A proline in a surface loop, just past a short strand, marks this site on the cAMP receptor protein from Stappiaceae. The binder is a nanobody of 112 residues.

Target sequence: MPQDQLRPKCLEGSQSVSLPKGATVFRAGDPCRNFYLIESGSVRVDLMNSEGKSILLYRIGANETCVLTTSCLLSHESYSAEAVTESDVTALVIPANEFQARIASSEQFREIVFRSFSSRLTRLMAKVDEVSFASLNSRLAKRLLELAGKRDFVETTHERLAQDLGSAREVIGRKLTDWEKQGLIARHRGSIDILSRPALTVLCGQRD

Starting binder sequence: EVQLVESGGGLVQAGGSLRLSCVASGITISNDVLAWYRQPPGNERDWVATIYKDNTNYADSVKGRFTVSRDNAKNTLYLQMNSLEPEDTATYYCWDLNTDIWGQGTLVTVSS

Computed backbone of the complex, before any changes:
Amino acid sequence: MPQDQLRPKCLEGSQSVSLPKGATVFRAGDPCRNFYLIESGSVRVDLMNSEGKSILLYRIGANETCVLTTSCLLSHESYSAEAVTESDVTALVIPANEFQARIASSEQFREIVFRSFSSRLTRLMAKVDEVSFASLNSRLAKRLLELAGKRDFVETTHERLAQDLGSAREVIGRKLTDWEKQGLIARHRGSIDILSRPALTVLCGQRD
Amino acid sequence: EVQLVESGGGLVQAGGSLRLSCVASGITISNDVLAWYRQPPGNERDWVATIYKDNTNYADSVKGRFTVSRDNAKNTLYLQMNSLEPEDTATYYCWDLNTDIWGQGTLVTVSS
């Protein structure tokens, strides 16, 4: 059972806490004093951009740990992000000195920590990939509509579109091929016909 | 410079009430996650209650009997303990999660 898995022998003697929804677990700039292992609930980890908006990095669920906390504890640095509970959360709390001791002495503890770290890194890379492709779809559709104006065609090349968008020509080519297969555009030598302006317009708006 | 000082412990008969206080200095508690823990004689420290702003959580063993609250003007965390049972006998500690500072504890003894 998941709860039984949170109490392996290497975790015995750890303190427990229940945090209400909306609680700030750590803030950017805070020193890293505790390692948390989530038993139940969800914690949201955000970066604050220079304009004061927060951007979701990842969520931490049951049987998971925070990769930023692990990095912070190992490097002796401060947090670079903010963590807030999205639900009631139960967690095990391990002080930094005890974390260091358990990393040194317990293979089981090392496995829990590094497996959670590896899983989180994989999820983060998937999120970056998703955001990048969604942004490219919106930008490419917007650029085609801008270039066409009121016309039903655009005189351009894959290379020029790639330059305009700061992308590789091969990436733009694959995307245009996909859109042609979907009936949104038709490609010709040196031009692109716009077959469905409403569909391209939806692509522009769904990303904002 | 950051200190948490508990007070209000003592001897009380079963069924009675006590109010514990935790006065904070060197920090402002209004934006921190604060918790009460207790350590029964010969046992490990157990979580009791957590407060963050207006949101609270309680251990099942104390729900409906204990109330955590705070007074931001006095920079003080409270634990109102009602319907006390002998099993509530413990040293009670307050903890600031964000600074990882613990108080020294206050002893509560509940006699039968």

All structures and binding effects here are computed rather than measured, and may be mistaken. Numbering runs sequentially along each chain and follows no antibody scheme.

At the start, the binder's CDR2 loop surrounds that proline, target P20, while its framework lies along target Q15 to S18. CDR1 reaches target R27, and CDR3 covers target V25, Y36 and V93 along with the polar R33 and N34. Each mutant is made from, and compared with, the best design so far, called the baseline.

Problem: I need a binder at least as good as the baseline. Does the W95L mutant clear that bar?

Solution: No, it is predicted to fall far short. In CDR3, W95 rests against target V93, and with leucine there the binder has no reliable placement. Leucine is also hydrophobic, but is probably too small to replace the broad indole ring.

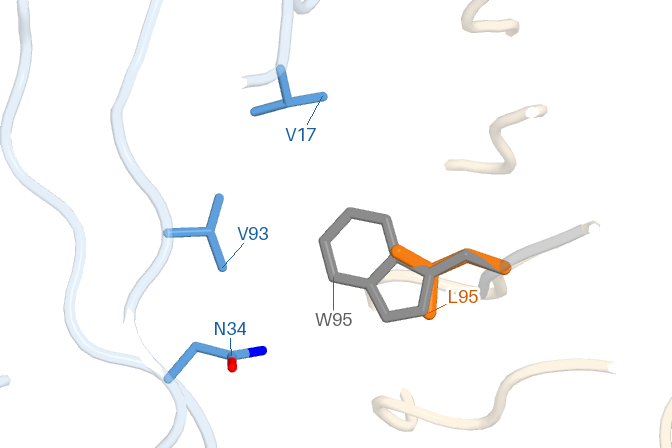
W95L laid onto the baseline pose near target V17, N34 and V93, with the old side chain gray, the new one orange and target residues blue. Each close-up shows one of several predicted models, with close polar atoms joined by dashes; the description keeps to bonds found in a majority of the models.

Problem: Does the N57L mutant bind the target more tightly than the baseline?

Solution: Yes, it is predicted to bind more tightly. In CDR2, N57 hydrogen-bonds to target S18 and the L19 backbone while touching S18 and P20. Leucine gives up those bonds but packs against target S18, L19, P20 and D88. The wider nonpolar contact seems to outweigh both that cost and the loss of binder Y52's packing on target T24. N57L is carried forward.

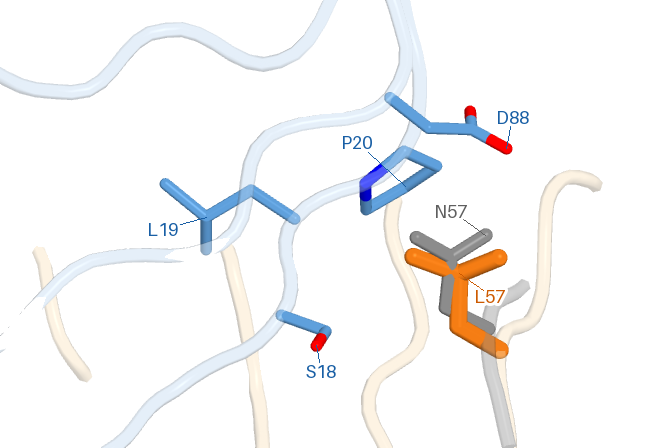
N57L beside target S18, L19, P20 and D88.

Problem: I'd welcome your opinion on whether Y52L with L57F pushes affinity up or down.

Solution: Sharply down, by prediction. In CDR2, Y52 lies over target G22 and A23 and hydrogen-bonds to T24, while L57 covers the stretch around target P20. No dependable pose emerges for the mutant, and this pair alone cannot show which mutation is responsible.

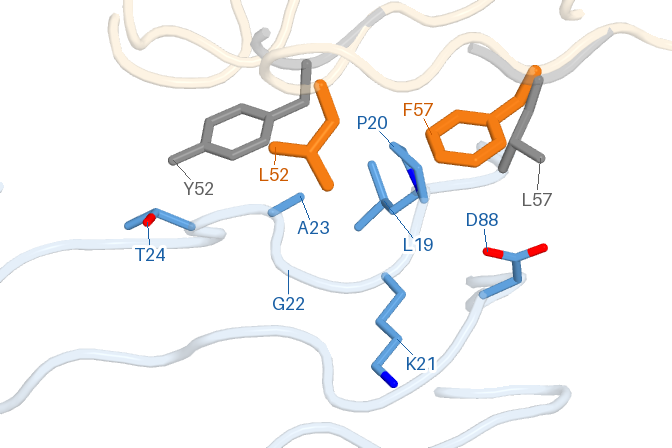
Y52L and L57F laid onto the baseline pose, with target L19 to T24 and D88.

Problem: Does the mutant with L57F alone hold on to the target more tightly?

Solution: Seemingly not; its predicted grip loosens greatly. Leucine's fit against target S18, L19, P20 and D88 gives way to an uncertain placement of the whole binder. The rigid phenyl ring may be too bulky here, and it is enough to do the damage without Y52L.

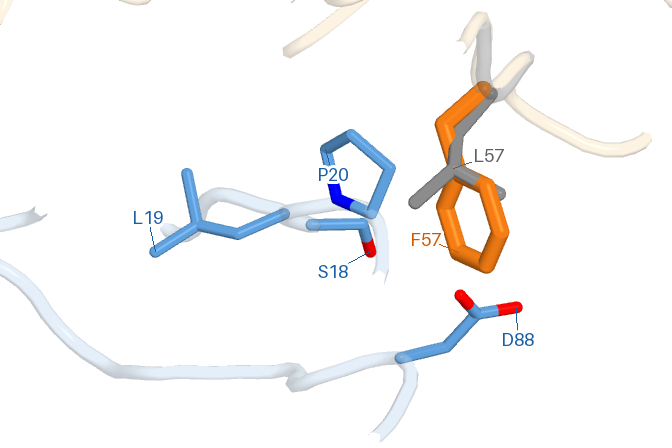
L57F laid onto the baseline pose, with target S18, L19, P20 and D88.

Problem: Summarise the binding consequence of N98K with D100S.

Solution: Enhanced binding is predicted. In CDR3, N98 hydrogen-bonds to the backbone of target T24 and V25, whereas lysine reaches target D30. Serine keeps D100's hydrogen bond to target N34 but drops its contact with R33. Elsewhere, binder Y52 gains packing on target T24 and a bond to R27, binder L97 gains a backbone bond to target N34, and binder T99 loses its own to target R33. A positive charge near the acidic D30 plausibly helps, though neither mutation is isolated. Both join the baseline.

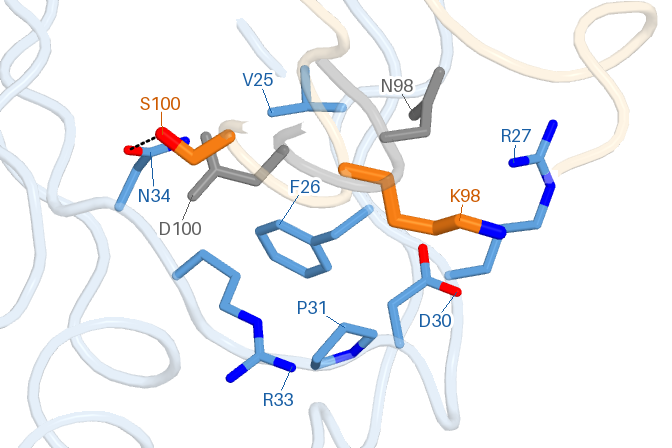
N98K and D100S with target V25, R27, D30, P31, R33 and N34.

Problem: Is the mutant with Y52P and K98R at least as good as the baseline?

Solution: No, it falls short in the prediction. Y52 spans target G22 to T24 and bonds to T24 and R27, while proline touches only target P20. Binder L57 also loses target D88. Arginine keeps lysine's charge and its contact with target D30, so the missing tyrosine is the likelier cause.

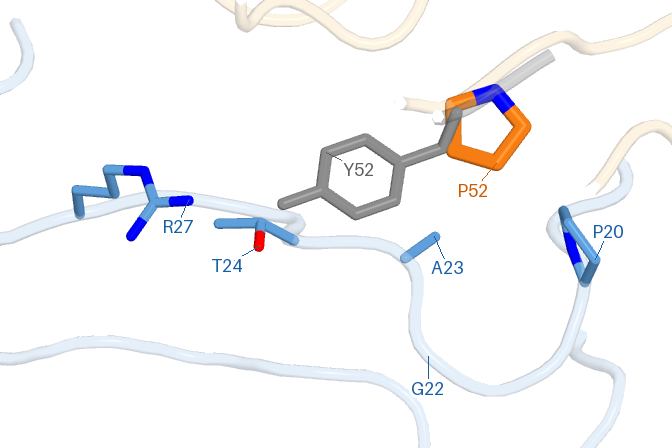
Y52P with target P20, G22, A23, T24 and R27.

Problem: Does the Y52K mutant bind more tightly than the baseline?

Solution: No; predicted binding is far weaker. Without the tyrosine on target G22 to T24, the binder finds no convincing pose. Lysine lacks the flat ring and could bring a positive charge close to target R27.

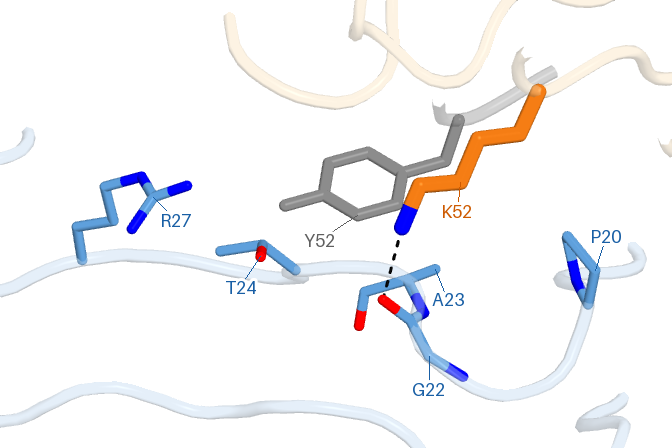
Y52K with target P20, G22, A23, T24 and R27.

Problem: In your view, does Y52M with T56G move affinity up or down?

Solution: Down, and by a large computed margin. Methionine cannot reproduce the tyrosine hydroxyl's bonds to target T24 and R27. T56 only grazes target P20, though glycine there might make CDR2 floppier. The mutant cannot be placed with confidence, and the two effects remain entangled.

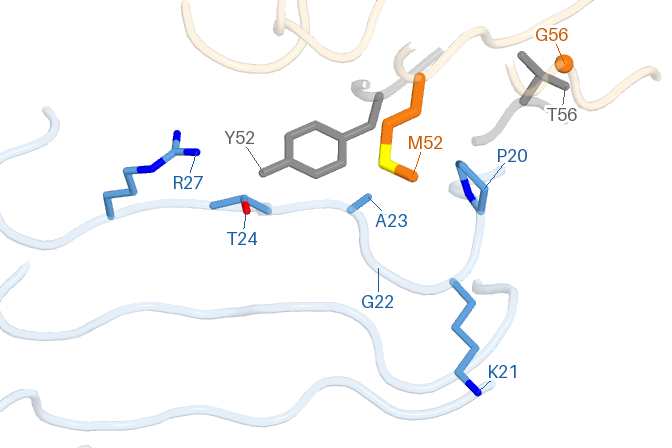
Y52M and T56G with target P20 to T24 and R27.

Problem: Does the mutant with Y52N and L97F grip the target more firmly?

Solution: Seemingly not; its modelled hold loosens. Asparagine touches target P20 and A23 and bonds to the G22 backbone, but lacks tyrosine's bonds to T24 and R27. In CDR3, phenylalanine keeps L97's contacts with target V25, N34 and Y36 and adds V17, L19 and V93, while binder K98 gains a backbone bond to target N34. The extra contacts may fail to repay the loss of tyrosine, but the effect of L97F alone is unknown.

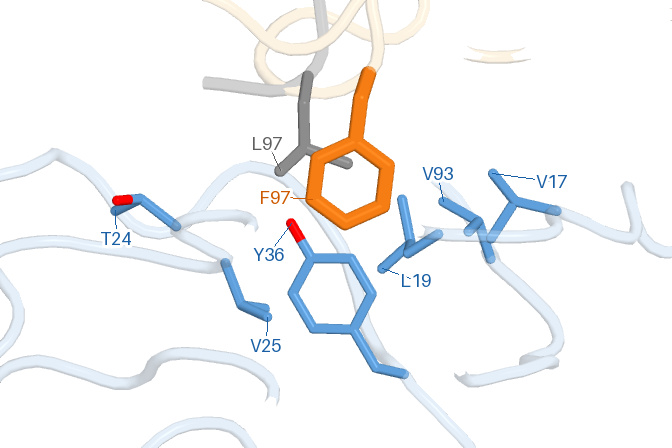
L97F among target V17, L19, T24, V25, Y36 and V93.

Problem: Sum up what W95T does to binding.

Solution: Greatly reduced binding is expected. Tryptophan meets target V93, whereas threonine makes no lasting contact. Binder T50 loses its packing on target P20, binder L97 its packing on target V25, and binder Y52 its bond to target R27, whose positive charge now lies near binder K98. Such scattered changes suggest that the large ring helps seat the whole interface.

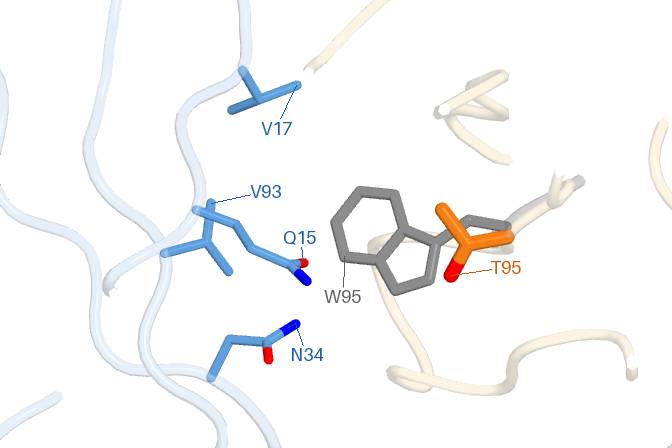
W95T with target Q15, V17, N34 and V93.

Problem: I need to match the baseline or beat it. Does the T99Y mutant manage that?

Solution: Yes, and it is predicted to surpass it. In CDR3, T99 merely brushes target R33. Tyrosine packs against target P31, and binder S100 gains contact with target R33. Aromatic rings often sit well on proline, which may explain the gain. T99Y is kept.

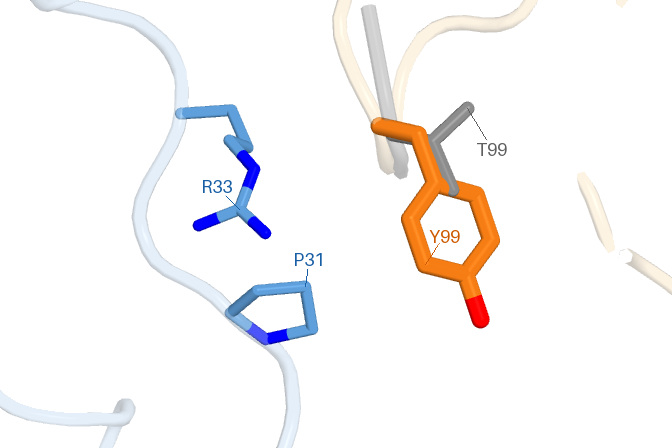
T99Y beside target P31 and R33.

Problem: Does the K98H mutant bind more tightly than this baseline?

Solution: No, predicted binding is essentially unchanged. K98 now touches target D30 and P31 and forms a salt bridge with D30. Histidine instead bonds to the target T24 backbone, packs against V25 and bonds through its own backbone to R33. Binder Y99 shifts from target P31 to R33, and binder Y52 loses its bond to target R27. The exchanges appear to cancel, and K98 stays.

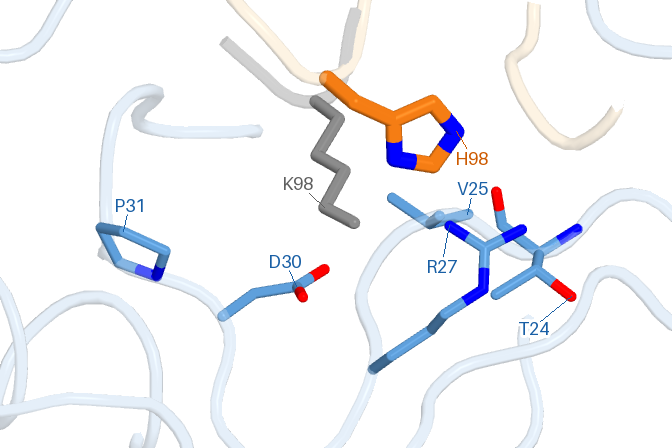
K98H with target T24, V25, R27, D30 and P31.

Problem: Would you say L57A pushes affinity up or down?

Solution: Neither direction, the prediction suggests. Of leucine's partners, target S18, L19, P20 and D88, alanine retains only P20. The contacts do not explain why this costs so little, and broad packing is probably not the whole reason leucine beats asparagine. Avoiding a partly buried polar amide may matter too. L57 stays.

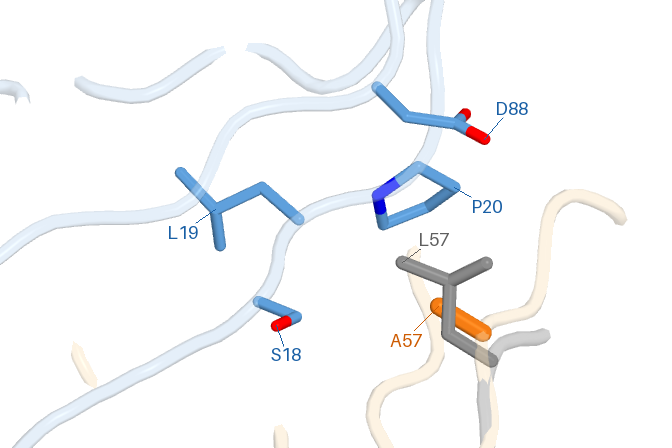
L57A with target S18, L19, P20 and D88.

Problem: Does the mutant combining L57A and W95T hold on more tightly?

Solution: Seemingly not; its computed grip is far looser. Side chains shrink at both target P20 and target V93, and no trustworthy pose remains. Since L57A alone is neutral and W95T alone badly harms an earlier baseline, the lost tryptophan is probably the main cause.

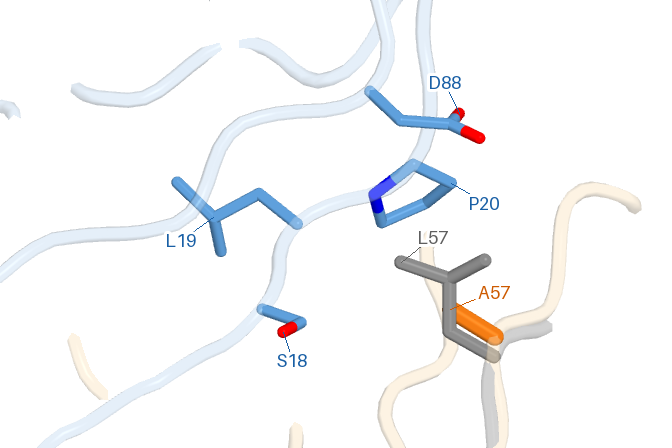
L57A in the double mutant, with target S18, L19, P20 and D88.

Problem: Summarise the effect of V33P on binding.

Solution: Reduced binding is predicted. In CDR1, V33 only skims target L19, A23 and T24, and proline still skims L19 and T24. However, binder N31 loses its backbone hydrogen bond to target R27. Proline restricts the backbone, so it may reshape the loop that presents this bond.

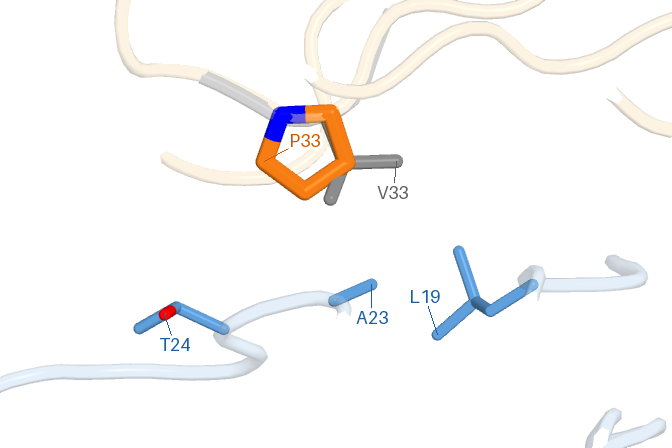
V33P near target L19, A23 and T24.

Problem: The bar is still the baseline. Does the mutant with Y52P and L57P clear it?

Solution: No, it is predicted to miss by a long way. P52 touches target P20 in place of tyrosine's contacts with G22 to T24 and R27. P57 keeps target S18 and P20 but loses L19 and D88. Binder N55 also lets go of target P20 and K21, and binder N31 of target R27. Two prolines may distort CDR2, on top of removing the tyrosine.

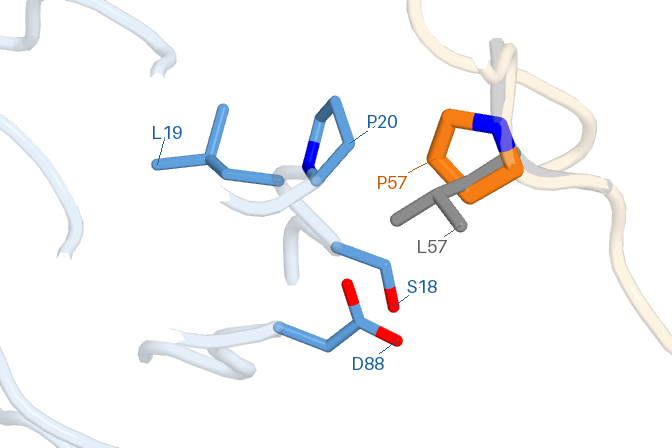
L57P with target S18, L19, P20 and D88.

The best design overall carries N57L, N98K, T99Y and D100S. It is predicted to bind far better than the starting design, with a confidently modelled interface.

Final binder sequence: EVQLVESGGGLVQAGGSLRLSCVASGITISNDVLAWYRQPPGNERDWVATIYKDNTLYADSVKGRFTVSRDNAKNTLYLQMNSLEPEDTATYYCWDLKYSIWGQGTLVTVSS

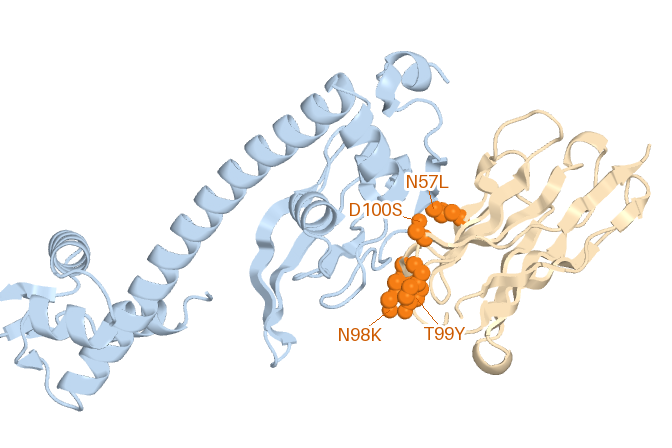
The final complex, with the target pale blue, the binder pale orange and the side chains of N57L, N98K, T99Y and D100S as orange spheres.

Against this target, the predictions favor keeping two aromatic anchors on the binder: W95 against target V93, and Y52 across target G22 to T24 with hydrogen bonds to T24 and R27. Every mutant replacing either fares worse. At binder position 57, beside target P20, they favor a small or medium nonpolar side chain, leucine or alanine.

In CDR3, they favor tyrosine at 99 against target P31, and lysine at 98 near target D30 together with serine at 100 bonding to target N34. Histidine serves about equally well at 98, so the salt bridge appears optional. The favored design also keeps binder L97 on target V25 and Y36, and binder Y37, W47 and T50 along the target strand from S16 to S18.

The predictions argue against shrinking binder position 95, putting phenylalanine at 57 or lysine at 52, and introducing proline at 33. Prolines in CDR2 also look unpromising, though they appear only in double mutants that remove Y52.